# Nanobody design against a PadR family regulator

The target is a PadR family transcriptional regulator from Eubacteriales.

Target sequence: MAEEIKEKKCACKGGNLDRFIQPIILLILAEEADTGYGVFKKMGEFSMFRESRPDATGVYRYLRIMEQRELLEQFESREAENKYKMKYRITKEGRECLANWKVTLTAYADAISELVGRMEEKEAKGYQL

Starting nanobody, numbered sequentially along the chain: QVQLVESGGGLVQAGGSLRLSCAASGSTLRGYAVGWYRQAPGKERELVAAISWSEKNIYYADSVKGRFTISRDNAKNTVYLQMNSLKPEDTAVYYCAAFSFGSDEWYWGQGTQVTVSS

Structure prediction before any mutation:
């Protein structure tokens, strides 16, 4: 019984950033079309994924799902004479989705700021955390 | 359960101003972020501006920065879009939309037409 009830890893040490994967992919591809590997690399430039970026397999799974949902499309890009790469680009539906993400993330920022503010209020009153 | 109604649209000459209102009923917009979107004929809908309930987080599209101002009056449960220096390319149906983090639901108004003549 007790040994079967292991403590789950506490989210306070990071993790659970999957919610932000889709809007970050959309943001990357709204700026410039890129290969799946290019998207994977650019995700690592975001501070929230610097140390905890999804592995490449996970990113490719997200890209495939987003393409199936018509947020992205693949196309053959001519890189040089007789050299072609398969790239993703954002669709009209993807740009609308990204616009909606701006609104939802605006609401998220407010909610997170409220939570942090409540913690600061307790510290100012001498409540130990 | 939130109902949004836009108003303030109309016909205006280029360089003119309009103020759009998005009034909510049925429930308060407490905890809601509100966005103004627009869609011109034959074009995709685009987000123009957004504002959080606390008013601390505000977004503007590059095409309207410096000309449009989003604001909200939480006591009146209303969000505004002040549109100055209007251009013909601002011609569109303008929609307000609200989203709450806790409900994960979107509410949309029916839209108001803005027409900017040459």
């Amino acid at each position: 019984m007790a040994e079967e009830i292991k403590e789950k890893k506490c989210a306070c040490k990071g993790g659970n950033l999957d919610r932000f994967i889709q809007p970050i992919i959309l943001l990357i591809l709204a700026e410039e079309a890129d290969t799946g590997y290019g998207v994977f690399k650019k995700m690592g430039e975001f501070s929230m994924f610097r140390e905890s970026r999804p592995d490449a397999t996970g990113v490719y799974r997200y890209l495939r799902i987003m393409e199936q949902r018509e947020l992205l499309e693949q196309f053959e890009s001519r890189e040089a004479e007789n050299k072609y790469k398969m790239k993703y680009r954002i669709t009209k539906e993807g740009r609308e989705c990204l616009a909606n993400w701006k609104v939802t993330l605006t609401a998220y920022a407010d909610a997170i700021s409220e939570l942090v503010g409540r913690m600061e209020e307790k510290e100012a009153k001498g409540y130990q955390l | 359960q939130v109902q949004l109604v836009e108003s303030g649209g109309g016909l205006v000459q280029a360089g003119g101003s309009l103020r759009l209102s998005c009034a909510a009923s049925g429930s308060t917009l407490r905890g809601y972020a509100v966005g103004w979107y627009r869609q011109a004929p034959g074009k995709e809908r685009e987000l123009v501006a957004a504002i959080s309930w606390s008013e601390k987080n505000i977004y503007y599209a590059d095409s309207v920065k410096g000309r449009f101002t989003i604001s909200r009056d939480n006591a009146k449960n209303t969000v505004y879009l002040q549109m100055n220096s209007l251009k013909p390319e601002d011609t569109a149906v303008y929609y307000c939309a609200a989203f709450s983090f806790g409900s994960d639901e979107w509410y949309w108004g029916q839209g108001t037409q803005v027409t900017v003549s040459s």

All structures and binding outcomes here are computed predictions, not measurements.

## 1. Positions 33 and 99

The first candidate changes alanine 33 to valine in CDR1 and phenylalanine 99 to leucine in CDR3. In silico it underperforms the starting nanobody, which remains the reference, meaning the best design so far.

Binder Ala33 rests against target Thr106 and Ala107, and binder Phe99 against target Thr104 and Ala107. The candidate has no reliable pose, so crowding by valine and a poorer fit by leucine are only possibilities.

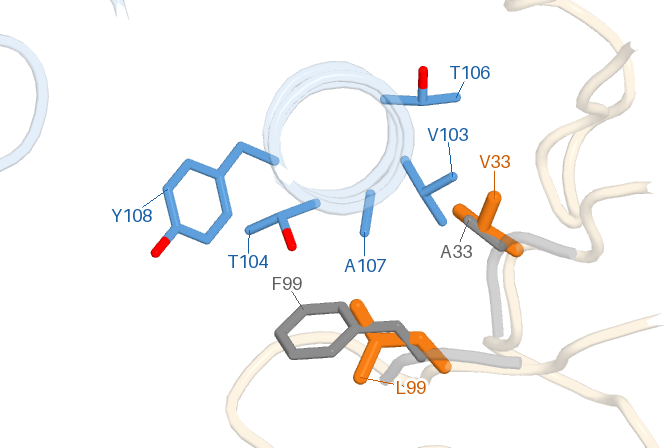
Alanine 33 to valine and phenylalanine 99 to leucine near target Thr104, Thr106 and Ala107, with old side chains gray, new ones orange and target residues blue. In every panel, a dashed line is a polar contact in that particular model; the text counts only contacts that most of the models share.

## 2. Positions 33 and 59

Alanine 33 to glycine comes with tyrosine 59 to glycine in CDR2. Predicted binding is greatly reduced.

The changes remove the methyl group beside target Thr106 and Ala107 and the ring lying against target Lys102. Glycine also loosens the backbone, which may help explain why no dependable complex emerges.

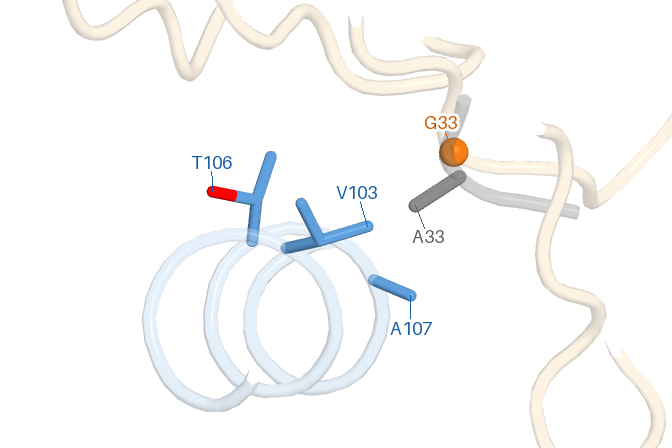
Alanine 33 to glycine beside target Val103, Thr106 and Ala107.

## 3. Positions 54 and 104

With serine 54 to phenylalanine in CDR2 and aspartate 104 to serine in CDR3, predicted affinity decreases sharply.

In the reference, binder Ser54 hydrogen bonds to target Asp110 through both backbone and side chain, while binder Asp104 makes no lasting contact. The bulky ring, which lacks a hydroxyl, is the likelier cause, though the new pose is too uncertain to confirm it.

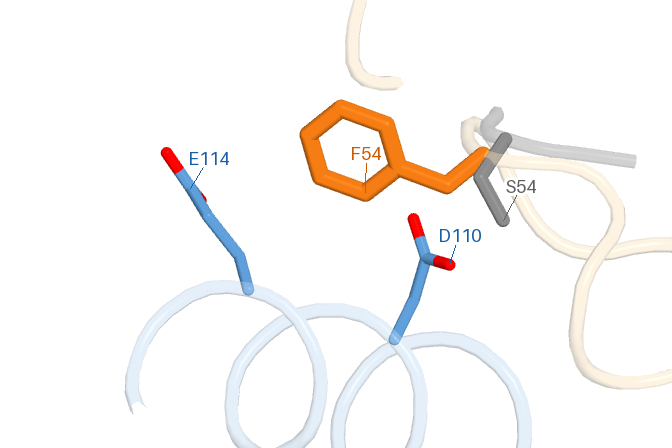
Serine 54 to phenylalanine near target Asp110 and Glu114.

## 4. Positions 54 and 101

This candidate changes serine 54 to glutamine and, in CDR3, phenylalanine 101 to tryptophan. The modelled interface deteriorates.

Binder Gln54 touches target Asp110 and keeps the backbone hydrogen bond, but the side-chain bond is gone. Binder Trp101 meets target Tyr108 and Ala111, as phenylalanine did. The lost bond or the larger ring may outweigh a new salt bridge between binder Arg45 and target Glu96.

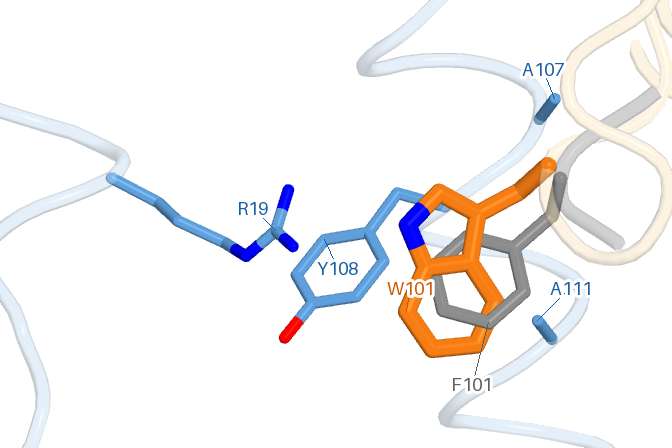
Phenylalanine 101 to tryptophan among target Arg19, Ala107, Tyr108 and Ala111.

## 5. Positions 35 and 54

Glycine 35 to arginine in CDR1 accompanies serine 54 to alanine. By the model, this candidate is much less likely to bind.

Binder Gly35 only grazes target Val103, and a long, charged side chain probably fits poorly beside that nonpolar residue. Alanine also removes the hydroxyl that bonds to target Asp110. No credible pose is available to check either idea.

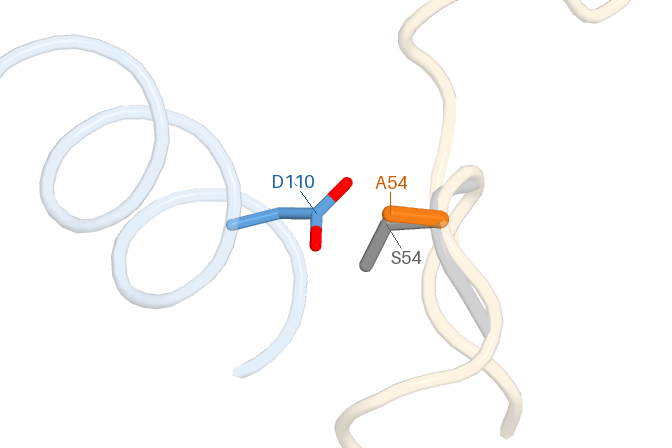
Serine 54 to alanine near target Asp110, overlaid on the reference pose.

## 6. Positions 57 and 59

Two CDR2 changes, asparagine 57 to isoleucine and tyrosine 59 to lysine, give a candidate that underperforms badly in silico.

Binder Asn57 only brushes target Thr106, Ala109 and Asp110, whereas binder Tyr59 leans on target Lys102. Replacing that ring with a positive charge could repel the target lysine, although the model cannot place the candidate with confidence.

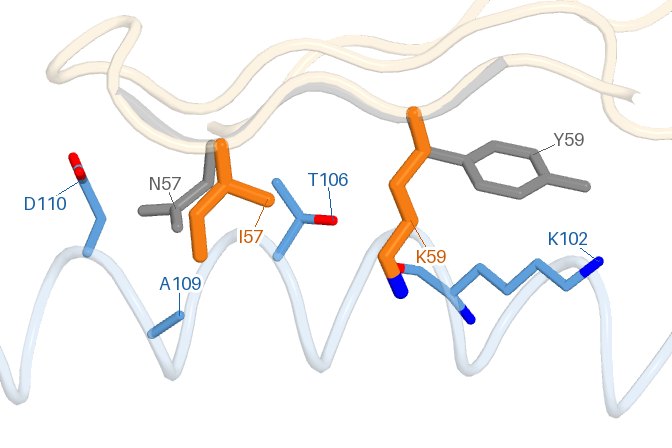
Asparagine 57 to isoleucine and tyrosine 59 to lysine, overlaid on the reference pose, with target Lys102, Thr106, Ala109 and Asp110.

## 7. Positions 52 and 104

Serine 52 to asparagine in CDR2 is paired with aspartate 104 to threonine. Predicted binding is strongly reduced.

Binder Ser52 sits against target Asp110 and hydrogen bonds to it, while binder Asp104 has no steady partner. Asparagine can also donate hydrogen bonds, so its extra length may be the difficulty. Its placement remains unresolved.

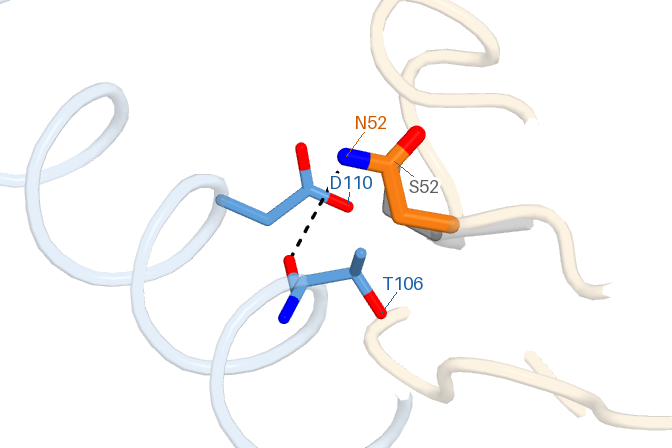
Serine 52 to asparagine beside target Thr106 and Asp110.

## 8. Positions 52 and 99

The changes are serine 52 to arginine and phenylalanine 99 to glycine. Predicted affinity decreases steeply.

Arginine could in principle pair with target Asp110, yet no convincing complex forms. It may be too long for the space serine occupies, and glycine simultaneously gives up the ring covering target Thr104 and Ala107.

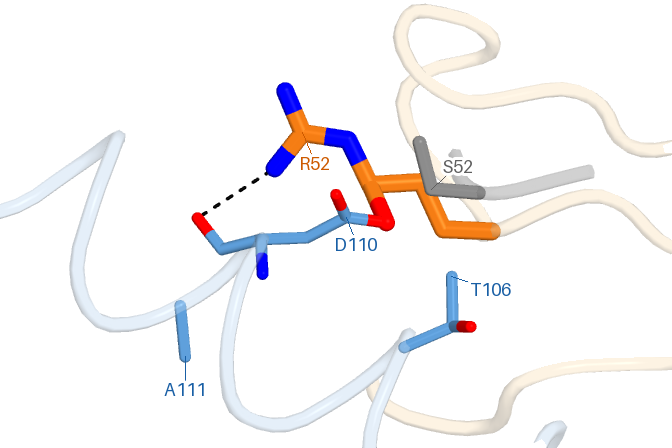
Serine 52 to arginine near target Thr106, Asp110 and Ala111.

## 9. Positions 52 and 59

Serine 52 to aspartate, together with tyrosine 59 to glycine, makes the nanobody far less likely to bind, by the model.

A hydrogen bond donor facing target Asp110 becomes a like charge, and the ring against target Lys102 disappears. Repulsion and lost packing are both plausible, but the pose is uncertain.

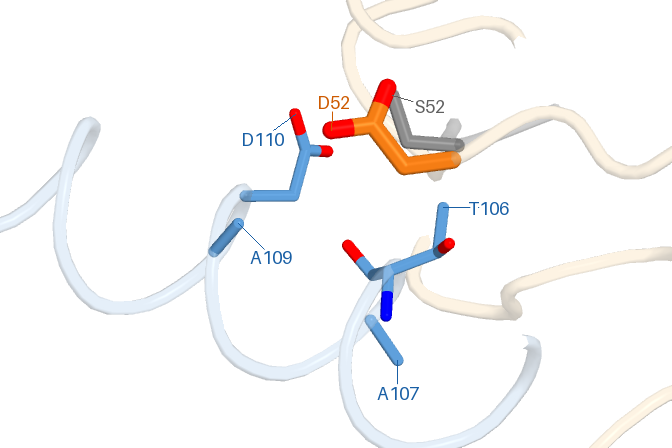
Serine 52 to aspartate, overlaid on the reference pose, near target Thr106 and Asp110.

## 10. Positions 52 and 106

Serine 52 to threonine joins tryptophan 106 to proline in CDR3. The candidate underperforms by a wide margin in silico.

No reliable pose results. Threonine retains a hydroxyl for target Asp110 but adds a methyl group. Proline removes the broad ring that covers target Asn100, Val103 and Thr104, and may distort the loop. Either change could be responsible.

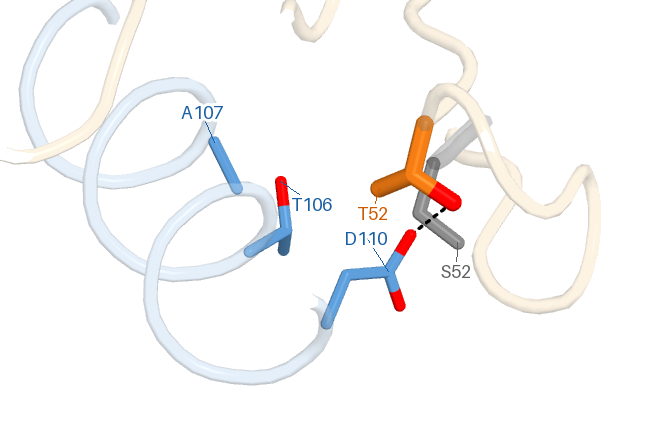
Serine 52 to threonine beside target Thr106, Ala107 and Asp110.

## 11. Positions 54 and 99

After changing serine 54 to aspartate and phenylalanine 99 to isoleucine, predicted binding is greatly reduced.

Aspartate brings a negative charge to where serine donates a hydrogen bond to target Asp110, which is probably unfavorable. Isoleucine replaces the flat ring on target Thr104 and Ala107 with a branched chain. The model settles on no trustworthy arrangement.

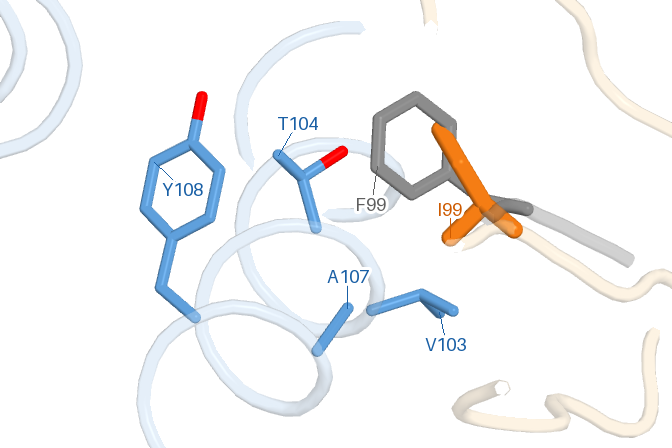
Phenylalanine 99 to isoleucine near target Val103, Thr104, Ala107 and Tyr108.

## 12. Positions 54 and 101

This candidate carries serine 54 to arginine and phenylalanine 101 to leucine. Predicted binding is essentially unchanged, and the starting nanobody remains the reference.

Binder Arg54 keeps the backbone hydrogen bond to target Asp110, loses the side-chain one and reaches target Glu114 to form a salt bridge. Binder Leu101 retains target Tyr108 while trading Ala111 for Ala107. Gains and losses may roughly cancel.

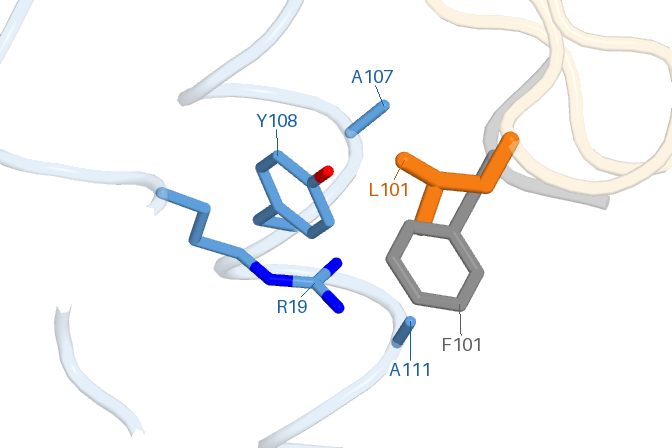
Phenylalanine 101 to leucine among target Arg19, Ala107, Tyr108 and Ala111.

## 13. Positions 99 and 101

Phenylalanine 99 to threonine is paired with phenylalanine 101 to valine. The candidate outperforms the reference in silico and replaces it, so both changes carry forward.

Binder Thr99 contacts target Val103 instead of Thr104 and Ala107. Binder Val101 contacts target Ala107 and Tyr108 instead of Tyr108 and Ala111. Elsewhere, binder Ser52 gains contact with target Thr106. Smaller CDR3 side chains may let the target helix settle more snugly, but neither change can be credited alone.

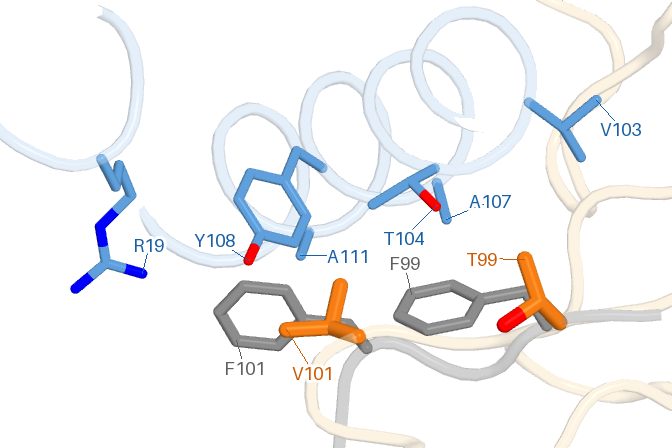
Phenylalanine 99 to threonine and phenylalanine 101 to valine near target Val103, Thr104, Ala107 and Tyr108.

## 14. Positions 33 and 54

With alanine 33 to serine and serine 54 to asparagine, predicted affinity decreases sharply from the new reference.

Binder Ala33 now nestles among target Val103, Thr106 and Ala107, where a hydroxyl may be costly to bury. Asparagine could also disturb the hydrogen bonding to target Asp110. Lacking a firm pose, both explanations are tentative.

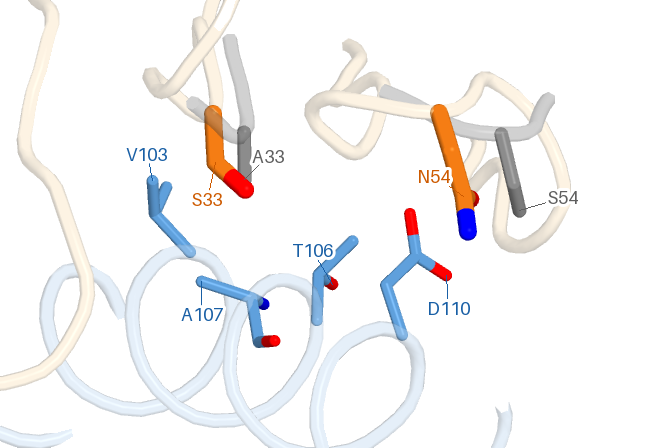
Alanine 33 to serine and serine 54 to asparagine with target Val103, Thr106, Ala107 and Asp110.

## 15. Positions 51 and 52

Adjacent CDR2 residues change, isoleucine 51 to serine and serine 52 to threonine. The model rates the candidate much less likely to bind.

Binder Ile51 hardly reaches target Thr106, while binder Ser52 touches that residue and bonds to target Asp110. The new pose is unreliable. Threonine may crowd this spot, or losing isoleucine may weaken the loop's internal support.

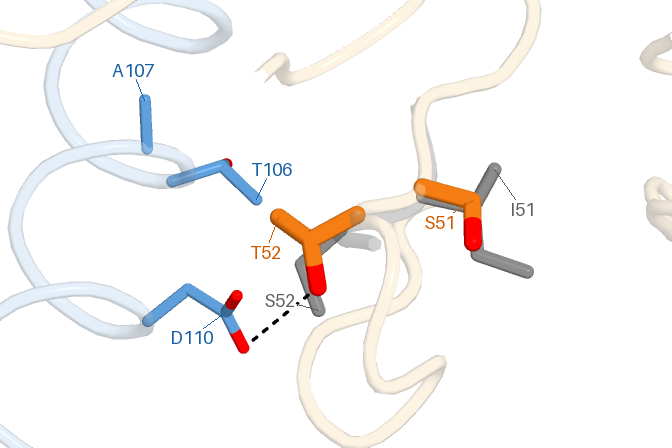
Isoleucine 51 to serine and serine 52 to threonine near target Thr106, Ala107 and Asp110.

## 16. Positions 52 and 106

Serine 52 to histidine comes with tryptophan 106 to histidine. Predicted binding is heavily reduced.

One histidine puts a ring where a small hydroxyl meets target Thr106 and Asp110. The other offers target Asn100 and Val103 a smaller, more polar surface than tryptophan. Crowding and weaker packing could both contribute to the absence of a well-defined complex.

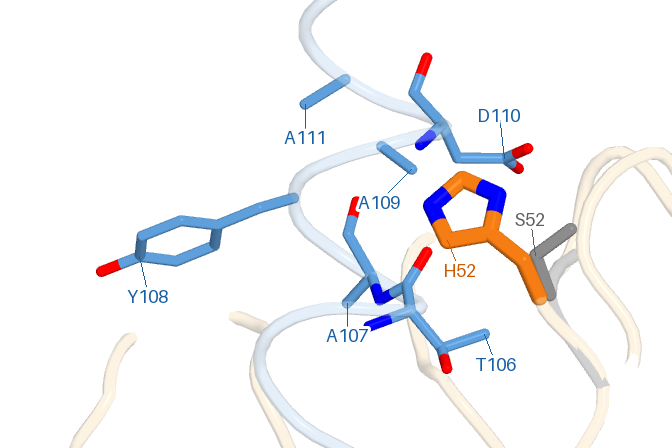
Serine 52 to histidine, overlaid on the reference pose, near target Thr106, Ala107 and Asp110.

## 17. Positions 33 and 106

Changing alanine 33 to leucine and tryptophan 106 to leucine yields a candidate that greatly underperforms in silico.

Leucine may overfill the space alanine occupies against target Val103, Thr106 and Ala107, and the second change removes an aromatic face from target Asn100 and Val103. The pose is unresolved, but being nonpolar appears insufficient.

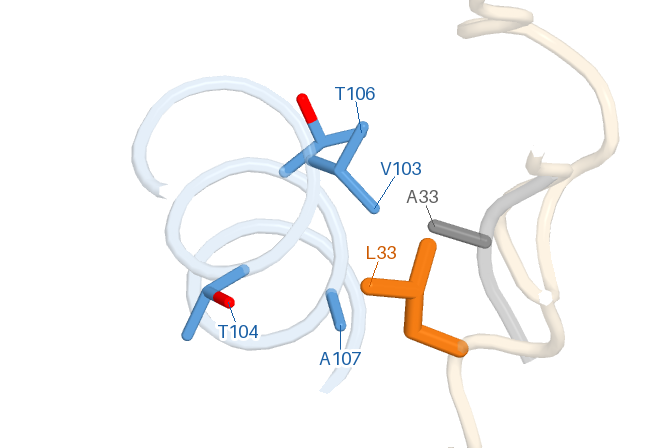
Alanine 33 to leucine beside target Val103, Thr104, Thr106 and Ala107.

## 18. Positions 57 and 106

This candidate changes asparagine 57 to tryptophan and tryptophan 106 to phenylalanine. The modelled interface improves, and both changes are kept.

In the reference, binder Asn57 hydrogen bonds to target Asp110. Tryptophan gives up that bond and lies against target Ala109 and Asp110. Binder Phe106 preserves the contacts with target Asn100 and Val103. Broader packing from CDR2 may explain the gain, although the changes are not tested separately.

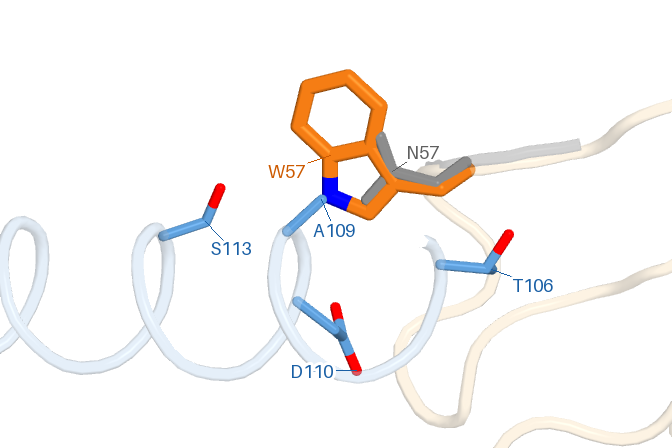
Asparagine 57 to tryptophan near target Thr106, Ala109, Asp110 and Ser113.

## What the predictions favor

Candidate 18 is the best design overall, differing from the start at Trp57, Thr99, Val101 and Phe106. It far outperforms the starting nanobody in silico, though confidence in its modelled interface is only moderate.

Final sequence: QVQLVESGGGLVQAGGSLRLSCAASGSTLRGYAVGWYRQAPGKERELVAAISWSEKWIYYADSVKGRFTISRDNAKNTVYLQMNSLKPEDTAVYYCAATSVGSDEFYWGQGTQVTVSS

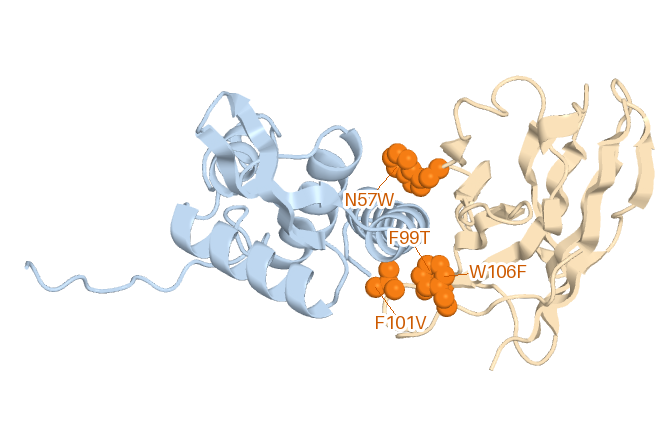
The final complex, with the target pale blue, the binder pale orange and side chains that differ from the start as orange spheres.

The predictions favor a close fit along the target's helical surface, especially from Asn100 to Asp110. Target Asp110 accepts hydrogen bonds from binder Ser54 and the backbone of binder Trp53, with binder Ser52 and Trp57 packed alongside. The model prefers serine at binder positions 52 and 54, although arginine at 54 is tolerated alongside Leu101.

Around target Val103 and Ala107, the favored binder combines a small Ala33, compact Thr99 and Val101, and an aromatic residue at 106. Binder Tyr59 rests on target Lys102. The untested framework residues also contribute: binder Tyr37 bonds to target Asn100, binder Leu47 covers target Lys102 and Val103, and binder Glu44 touches target Lys92.

The predictions disfavor candidates that replace binder Ala33, Ser52 or Tyr59, put an acidic side chain beside target Asp110, or place proline, histidine or leucine at binder position 106. Because every candidate carries two changes, these preferences are inferred from combinations.